# Varying a minibinder against rice chitinase 11

The target is chitinase 11 from rice (Oryza sativa subsp. japonica). The binding site consists mostly of loops, with a few helical residues, and mixes prolines and aromatic rings with charged side chains and exposed backbone.

Target sequence: QQAGVGSIITRAMFESMLSHRGDQGCQGAFYTYDAFIKAAGDFPRFGTTGNDETRRRELAAFFGQTSHETTGGWATAPDGPFAWGYCRVNEITPSDPPYYGRGPIQLTHKYNYQLAGDALGLDLVNNPDLVSSDPVVAFRTAIWFWMTAQSPKPSCHDVITNQWTPSGDDRSSGRLPGYGMATNIINGGEECGKGYSTDNAKDRVGYYKRYCDMFRVGYGDNIACRDQKPYGGG

Starting minibinder, 85 residues: MTEEEKRKRRQRRVKRALEQLKQLFAPDDKKLKKFIDENLKTVSKMNMEELKELAEELKAFVEEVAKKNNLPPPVRSEKFFKKLL

Co-folded model of the target and the binder:
């Protein structure tokens, strides 16, 4: 069952990718390989679509984005600023209503907790802390988000696996297949279309390149979103 | 929401931040641990101005501790401590 995802991201590879997640100052011991593999099993097309190159690039892209969302890195961090993914579990600044960032994708907003809960068969609206207390649920919500289109946005999965055809509006807006489009889907309002790359956008790219290098796969085209117009202005 | 409800909400948010930052940084600094522990005892009685001052002091202290000990920064943006208020 896990042969596809598990053959690219073995336990040894997972520990190498996320080697600082349990270090002092981080909470990421919470994230385990077994939880990732179990969660991925709920999404048969995740990391298993297309040829080997496409599968490797999707996994690099997923971990690039989720490592940024959970990063503990800084400019002089040991092993470099892009080796500290999965340091955080939940947003340190909790909010009311309590739908603040949790898990690898930093699931935020009541509507996403509702949608994720409906898809996963869980009551996440009344039990949002499951996303930060159960590592399988944490990974399931992140992979769910990655695999799910929310119109007019395609899913990150479709973008990275070449299943998405840009609309006329997408093309005129500079929105084209590649890692930069995944950034636009996740946080384009803050990070895309500015004519320059923000520090956060550079961080997403830095993690992505590191994982691509580890998986021995090229980066593909359109890895930045500085010239892509965000969806709906944000 | 009444003014009382707003104040209690802010007290809960600041209390949670103190607890999480204690877990992350207090093992590395006894002065920070003492600062957090003392404020945890009184946060439920603080008015809005006291909560604002605490948030500012906490920000400065945690950033100093993280830098001194070469640890992950507590947040990537200034918005973290703004959200406490």
């Amino acid at each position: 069952q896990q042969a596809g995802v598990g053959s690219i991201i073995t336990r040894a590879m997972f520990e190498s990718m996320l080697s600082h997640r349990g270090d002092q100052g981080c909470q990421g011991a919470f994230y385990t390989y077994d939880a990732f593999i179990k969660a991925a099993g709920d999404f048969p097309r995740f990391g298993t679509t297309g040829n080997d190159e496409t599968r490797r690039r999707e996994l690099a892209a997923f971990f690039g984005q989720t490592s940024h969302e959970t990063t503990g890195g800084w400019a002089t961090a040991p092993d470099g600023p892009f080796a500290w993914g999965y340091c955080r579990v939940n947003e340190i600044t909790p909010s009311d209503p309590p739908y603040y960032g949790r898990g690898p994708i930093q699931l935020t907003h009541k509507y996403n907790y509702q949608l994720a809960g409906d898809a996963l068969g869980l009551d996440l609206v009344n039990n949002p802390d499951l996303v930060s207390s159960d590592p399988v649920v944490a990974f399931r919500t992140a992979i769910w988000f990655w695999m799910t289109a929310q119109s007019p946005k395609p899913s990150c999965h479709d973008v990275i696996t070449n299943q998405w055809t840009p609309s006329g509006d997408d093309r005129s807006s500079g929105r084209l297949p590649g890692y930069g489009m995944a950034t636009n889907i996740i946080n384009g309002g803050e990070e895309c279309g500015k004519g320059y790359s923000t520090d956060n956008a550079k961080d997403r790219v830095g993690y992505y390149k590191r994982y691509c290098d580890m998986f021995r796969v090229g980066y593909g085209d359109n890895i930045a979103c500085r010239d892509q117009k965000p969806y709906g202005g944000g | 929401m009444t003014e009382e409800e707003k104040r209690k909400r802010r007290q809960r948010r600041v209390k949670r931040a103190l607890e999480q930052l204690k877990q992350l940084f207090a093992p590395d600094d006894k002065k920070l641990k003492k600062f957090i522990d003392e404020n945890l005892k009184t946060v439920s009685k603080m008015n809005m101005e006291e909560l604002k001052e605490l948030a500012e002091e906490l920000k400065a202290f945690v950033e100093e501790v993280a830098k001194k000990n070469n640890l992950p920064p507590p947040v990537r943006s200034e918005k973290f401590f703004k959200k406490l208020l």

The binder meets the site with helix 1, helix 4 and a loop. Nothing here has been assayed: all structures and binding effects are computed. Each candidate is compared with the reference, the best design so far, beginning with the starting sequence.

## K83L

Does K83L gain or lose affinity? It is predicted to lose a great deal. In helix 4, binder K83 forms a salt bridge with target E91 and rests against T93. Leucine cannot pair with that charge, though this may not be the whole cause, since the candidate has no reliably modelled binding position. K83 stays.

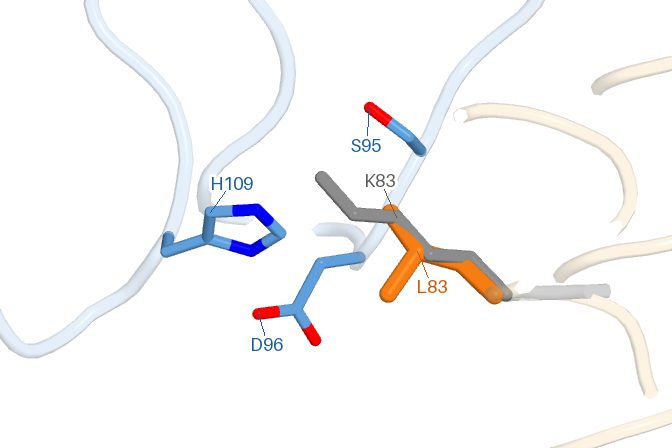
K83L near target S95, D96 and H109, with the old binder overlaid on the new pose (old side chain gray, new orange, target residues blue). Dashes in these pictures mark polar contacts in a single prediction; a bond that most other predictions lack is treated as absent in the text.

## N70V

Is N70V likely to harm binding? Yes, the predicted harm is large. Binder N70, in the loop, only grazes target W74 and P78, yet with valine the binder cannot be placed with confidence. Such light contacts don't explain the loss; perhaps asparagine permits a backbone shape that branched valine resists. N70 stays.

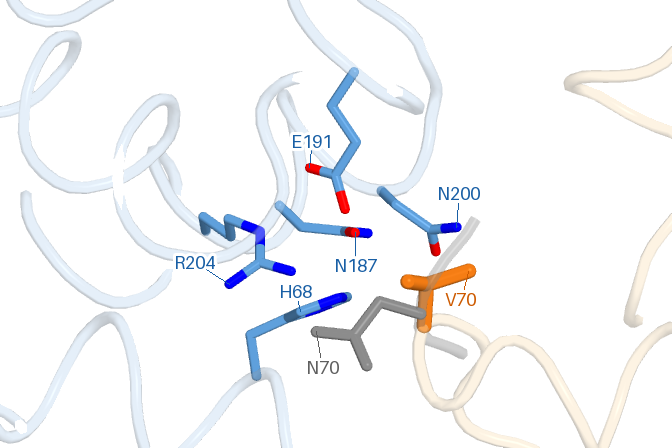
N70V, with the old binder overlaid on the new pose, near target H68, N187, E191, N200 and R204.

## R16H

R16H: good idea or bad for binding? Good, as predicted affinity rises sharply. In helix 1, binder R16 leans on target P94. Histidine keeps that contact, adds target I92 and Y100, and hydrogen-bonds to the E91 backbone. Its compact polar ring seems to suit this loop better than a long arginine.

Binder R13 also gains contacts with target P94 and S95, while binder K83 loses its salt bridge. This candidate becomes the reference.

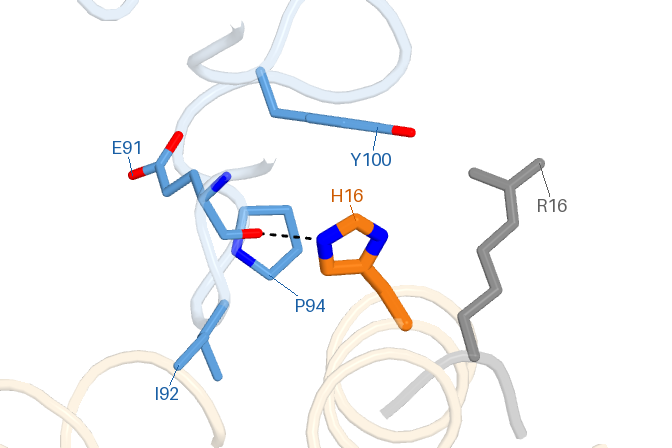
R16H among target E91, I92, P94 and Y100.

## H16L and N70M

Does combining H16L with N70M raise or lower affinity? Predicted affinity falls steeply, and no dependable complex emerges. Leucine cannot make the histidine's hydrogen bond to target E91, and methionine replaces the loop asparagine near target W74 and P78. Either mutation could be responsible, and neither is kept.

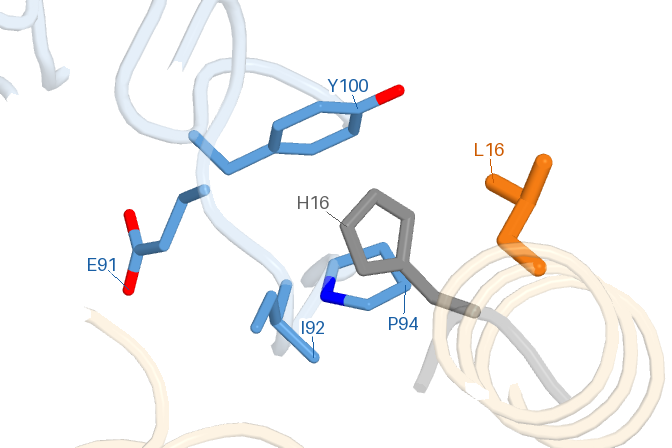
H16L beside target E91, I92, P94 and Y100.

## P72H

Is P72H likely to hurt binding? Yes, it is expected to hurt badly. In the loop, binder P72 nestles among target G25, G72, W74, W84 and C87. With histidine, the binder's placement becomes uncertain. A larger polar ring probably fits poorly against the tryptophans, and the loop may miss proline's rigidity. P72 stays.

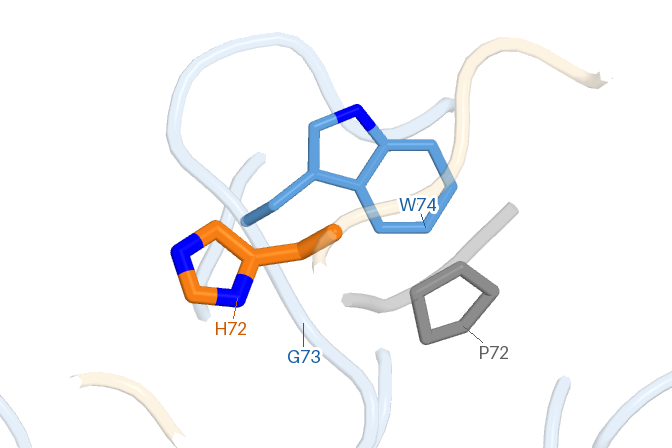
P72H near target G73 and W74, with the old binder overlaid on the new pose.

## F80D

Is F80D a good or bad move? Good, with a large predicted gain. In helix 4, binder F80 lies against target I92 and T93. Aspartate gives up that packing but keeps the backbone hydrogen bond to T93.

Meanwhile, binder K83 regains its salt bridge with target E91, and binder R13 reaches target P97. Removing the bulky ring may let the helices settle more favorably. The new reference carries R16H and F80D.

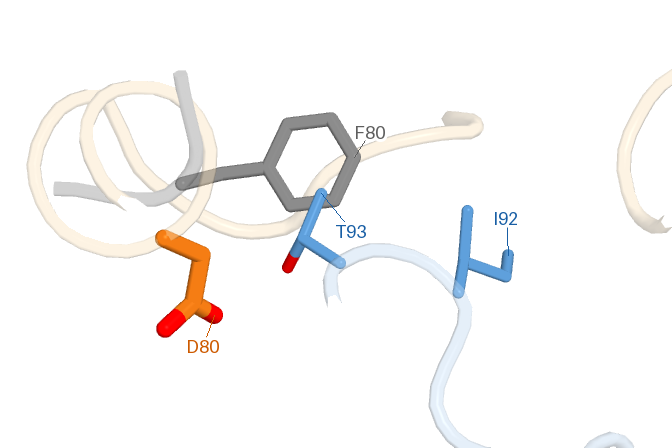
F80D beside target I92 and T93.

## R13K

Does R13K gain or lose affinity? Neither; predicted affinity is conserved. In helix 1, lysine lies along target P94 and P97 as arginine does, suggesting that either long side chain serves. Binder R9 picks up a hydrogen bond to target S95 and a salt bridge with D96, without a net benefit. The reference is unchanged.

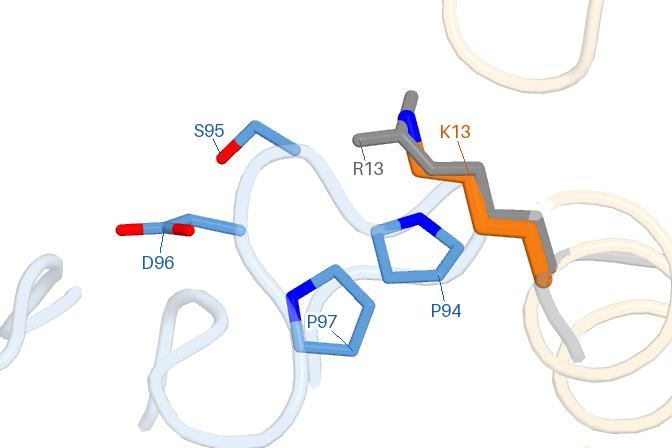
R13K alongside target P94, S95, D96 and P97.

## R76K

Is R76K likely to be harmful? No, it is predicted to be neutral. Binder R76, in the loop, touches target T71 and forms a salt bridge with D203. Lysine keeps T71 but trades the bridge for a hydrogen bond to the target's G73 backbone, apparently an even exchange. R76 stays.

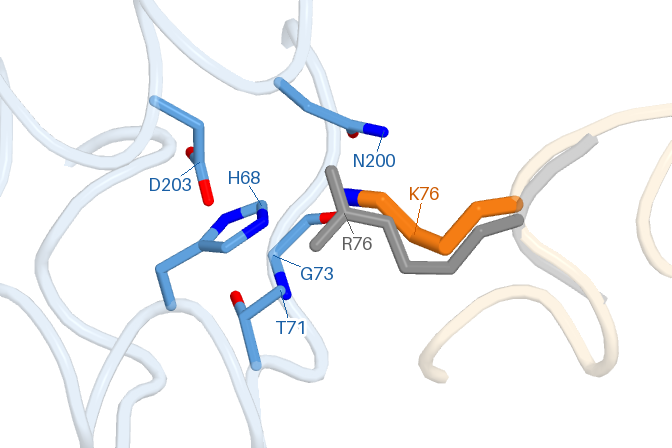
R76K among target H68, T71, G73, N200 and D203.

## R13K and R76K

R13K with R76K: good idea or bad? Neither, really, as modelled binding holds steady. Binder K13 still meets target P94 and P97. Binder K76 now hydrogen-bonds to target H68 in place of the arginine's T71 and D203 contacts, so it seems to have a choice of partners. The pair is not adopted.

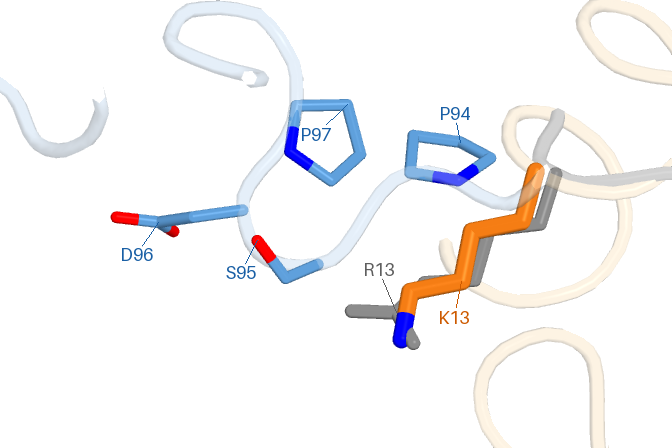
R13K in the double mutant, with target P94 through P97.

## R13K and F25Y

Does pairing R13K with F25Y gain or lose affinity? It gains slightly in the prediction. Binder K13 preserves the proline contacts. Further along helix 1, F25 only brushes target G25, whereas tyrosine, with its added hydroxyl, hydrogen-bonds to target R88. Binder R76 also gains a bond to the target's G73 backbone.

Since R13K alone is neutral, tyrosine is the likelier source of the gain. Both mutations join the reference.

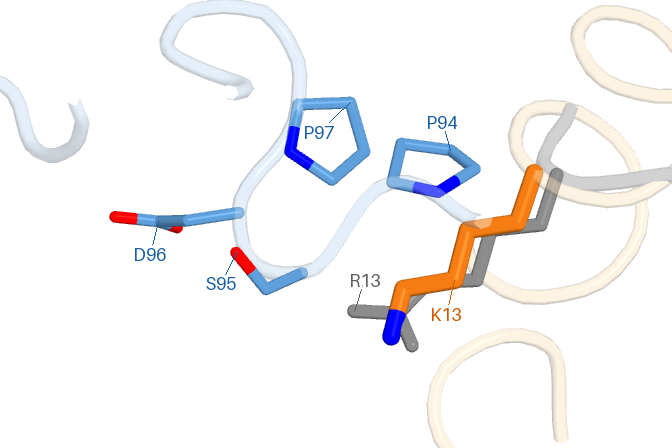
R13K in this candidate, next to target P94, S95, D96 and P97.

## L21I

Is L21I likely to damage binding? No, the computed effect is neutral. Both side chains contact target I92 from helix 1, and their similar size and greasiness probably make them interchangeable. Small contact shifts elsewhere appear to balance out. L21 stays.

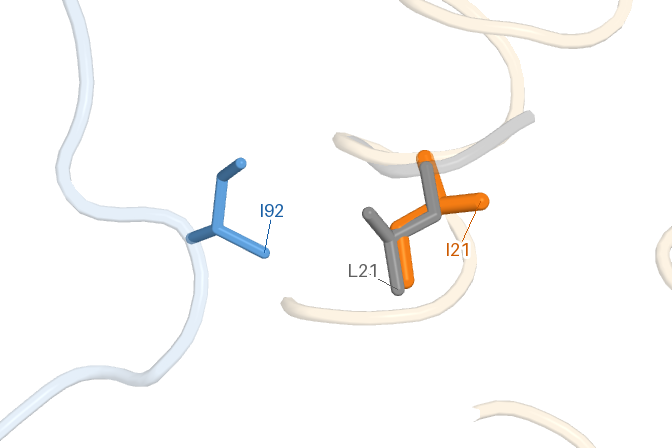
L21I beside target I92.

## D28A and R76K

Are D28A and R76K together a good or bad idea? Neither; predicted binding barely moves. Alanine in helix 1 loses the hydrogen bond to target Q24. Binder K76 keeps the salt bridge with target D203 but lets go of T71 and G73, and binder K83 loses its bridge too. These contacts appear dispensable here, perhaps offset by binder Q23 settling against target Q27. The reference stands.

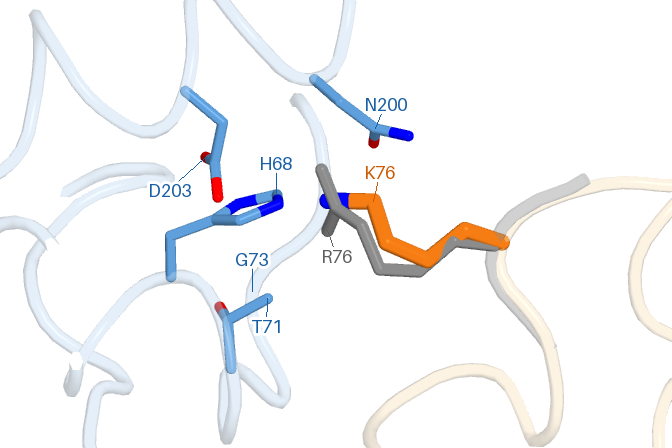
R76K in this candidate, with target H68, T71, G73, N200 and D203.

## L24A and F81T

Does L24A with F81T gain or lose affinity? It is predicted to lose affinity. In helix 1, binder L24 fits against target C26, Q27 and I92, while alanine hardly reaches the surface. In helix 4, threonine replaces a faint contact with target T93 by a hydrogen bond to N200. Binder K79 also loses its salt bridge with target E190.

Lost leucine packing is a plausible cause, but neither mutation is tested alone. Both are dropped.

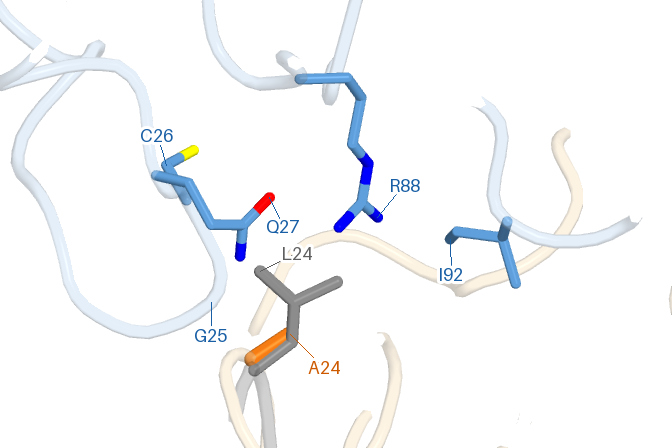
L24A among target G25, C26, Q27, R88 and I92.

## Q23S

Is Q23S likely to harm binding? No, it is expected to be neutral. Binder Q23, in helix 1, skims target Q27, and the shorter serine hydrogen-bonds to it. Any benefit may be cancelled as binder R76 and K83 lose their links to target G73 and E91, respectively. Q23 stays.

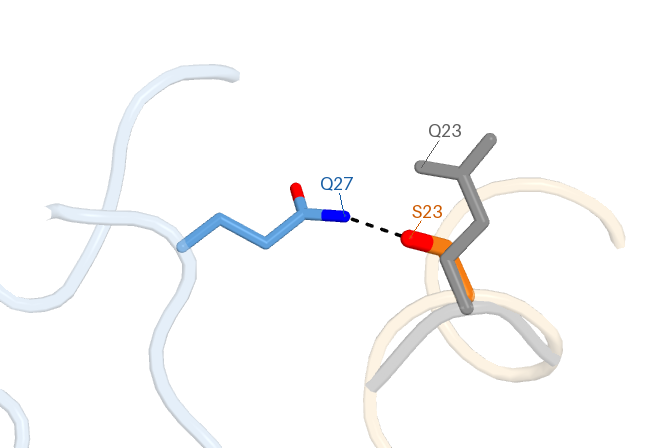
Q23S beside target Q27.

## What this target wants from a binder

The best design overall carries R13K, R16H, F25Y and F80D, and is predicted to bind far better than the start, with a confidently modelled interface.

Final sequence: MTEEEKRKRRQRKVKHALEQLKQLYAPDDKKLKKFIDENLKTVSKMNMEELKELAEELKAFVEEVAKKNNLPPPVRSEKDFKKLL

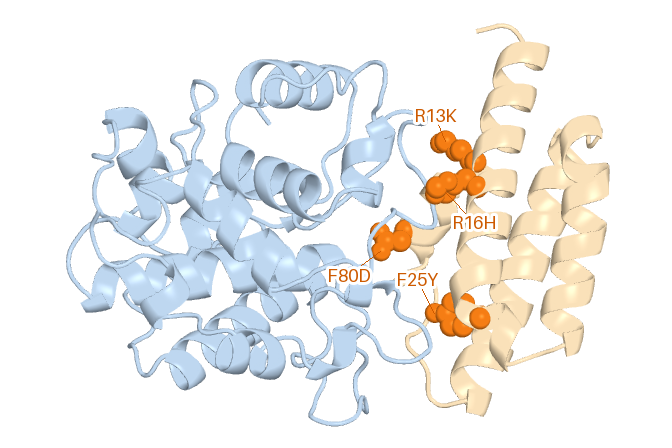
The final complex, with the target pale blue, the binder pale orange and side chains that differ from the start as orange spheres.

On binder helix 1, the predictions favor histidine at 16, combining a hydrogen bond to the target's E91 backbone with packing against P94 and Y100. They also favor aliphatic side chains at 21 and 24 against target I92 and, more modestly, tyrosine at 25 facing target R88.

In the binder loop, they favor proline at 72 against the target's tryptophans, and asparagine at 70. Helix 4 does better with aspartate than phenylalanine at 80, and with lysine than leucine at 83, even though that lysine's salt bridge comes and goes without an evident penalty. Binder positions 13 and 76 accept arginine or lysine.

The predictions argue against K83L, N70V and P72H, and against the pairs H16L with N70M and L24A with F81T. They also caution against judging by contacts alone, since an extra hydrogen bond often leaves computed binding where it was.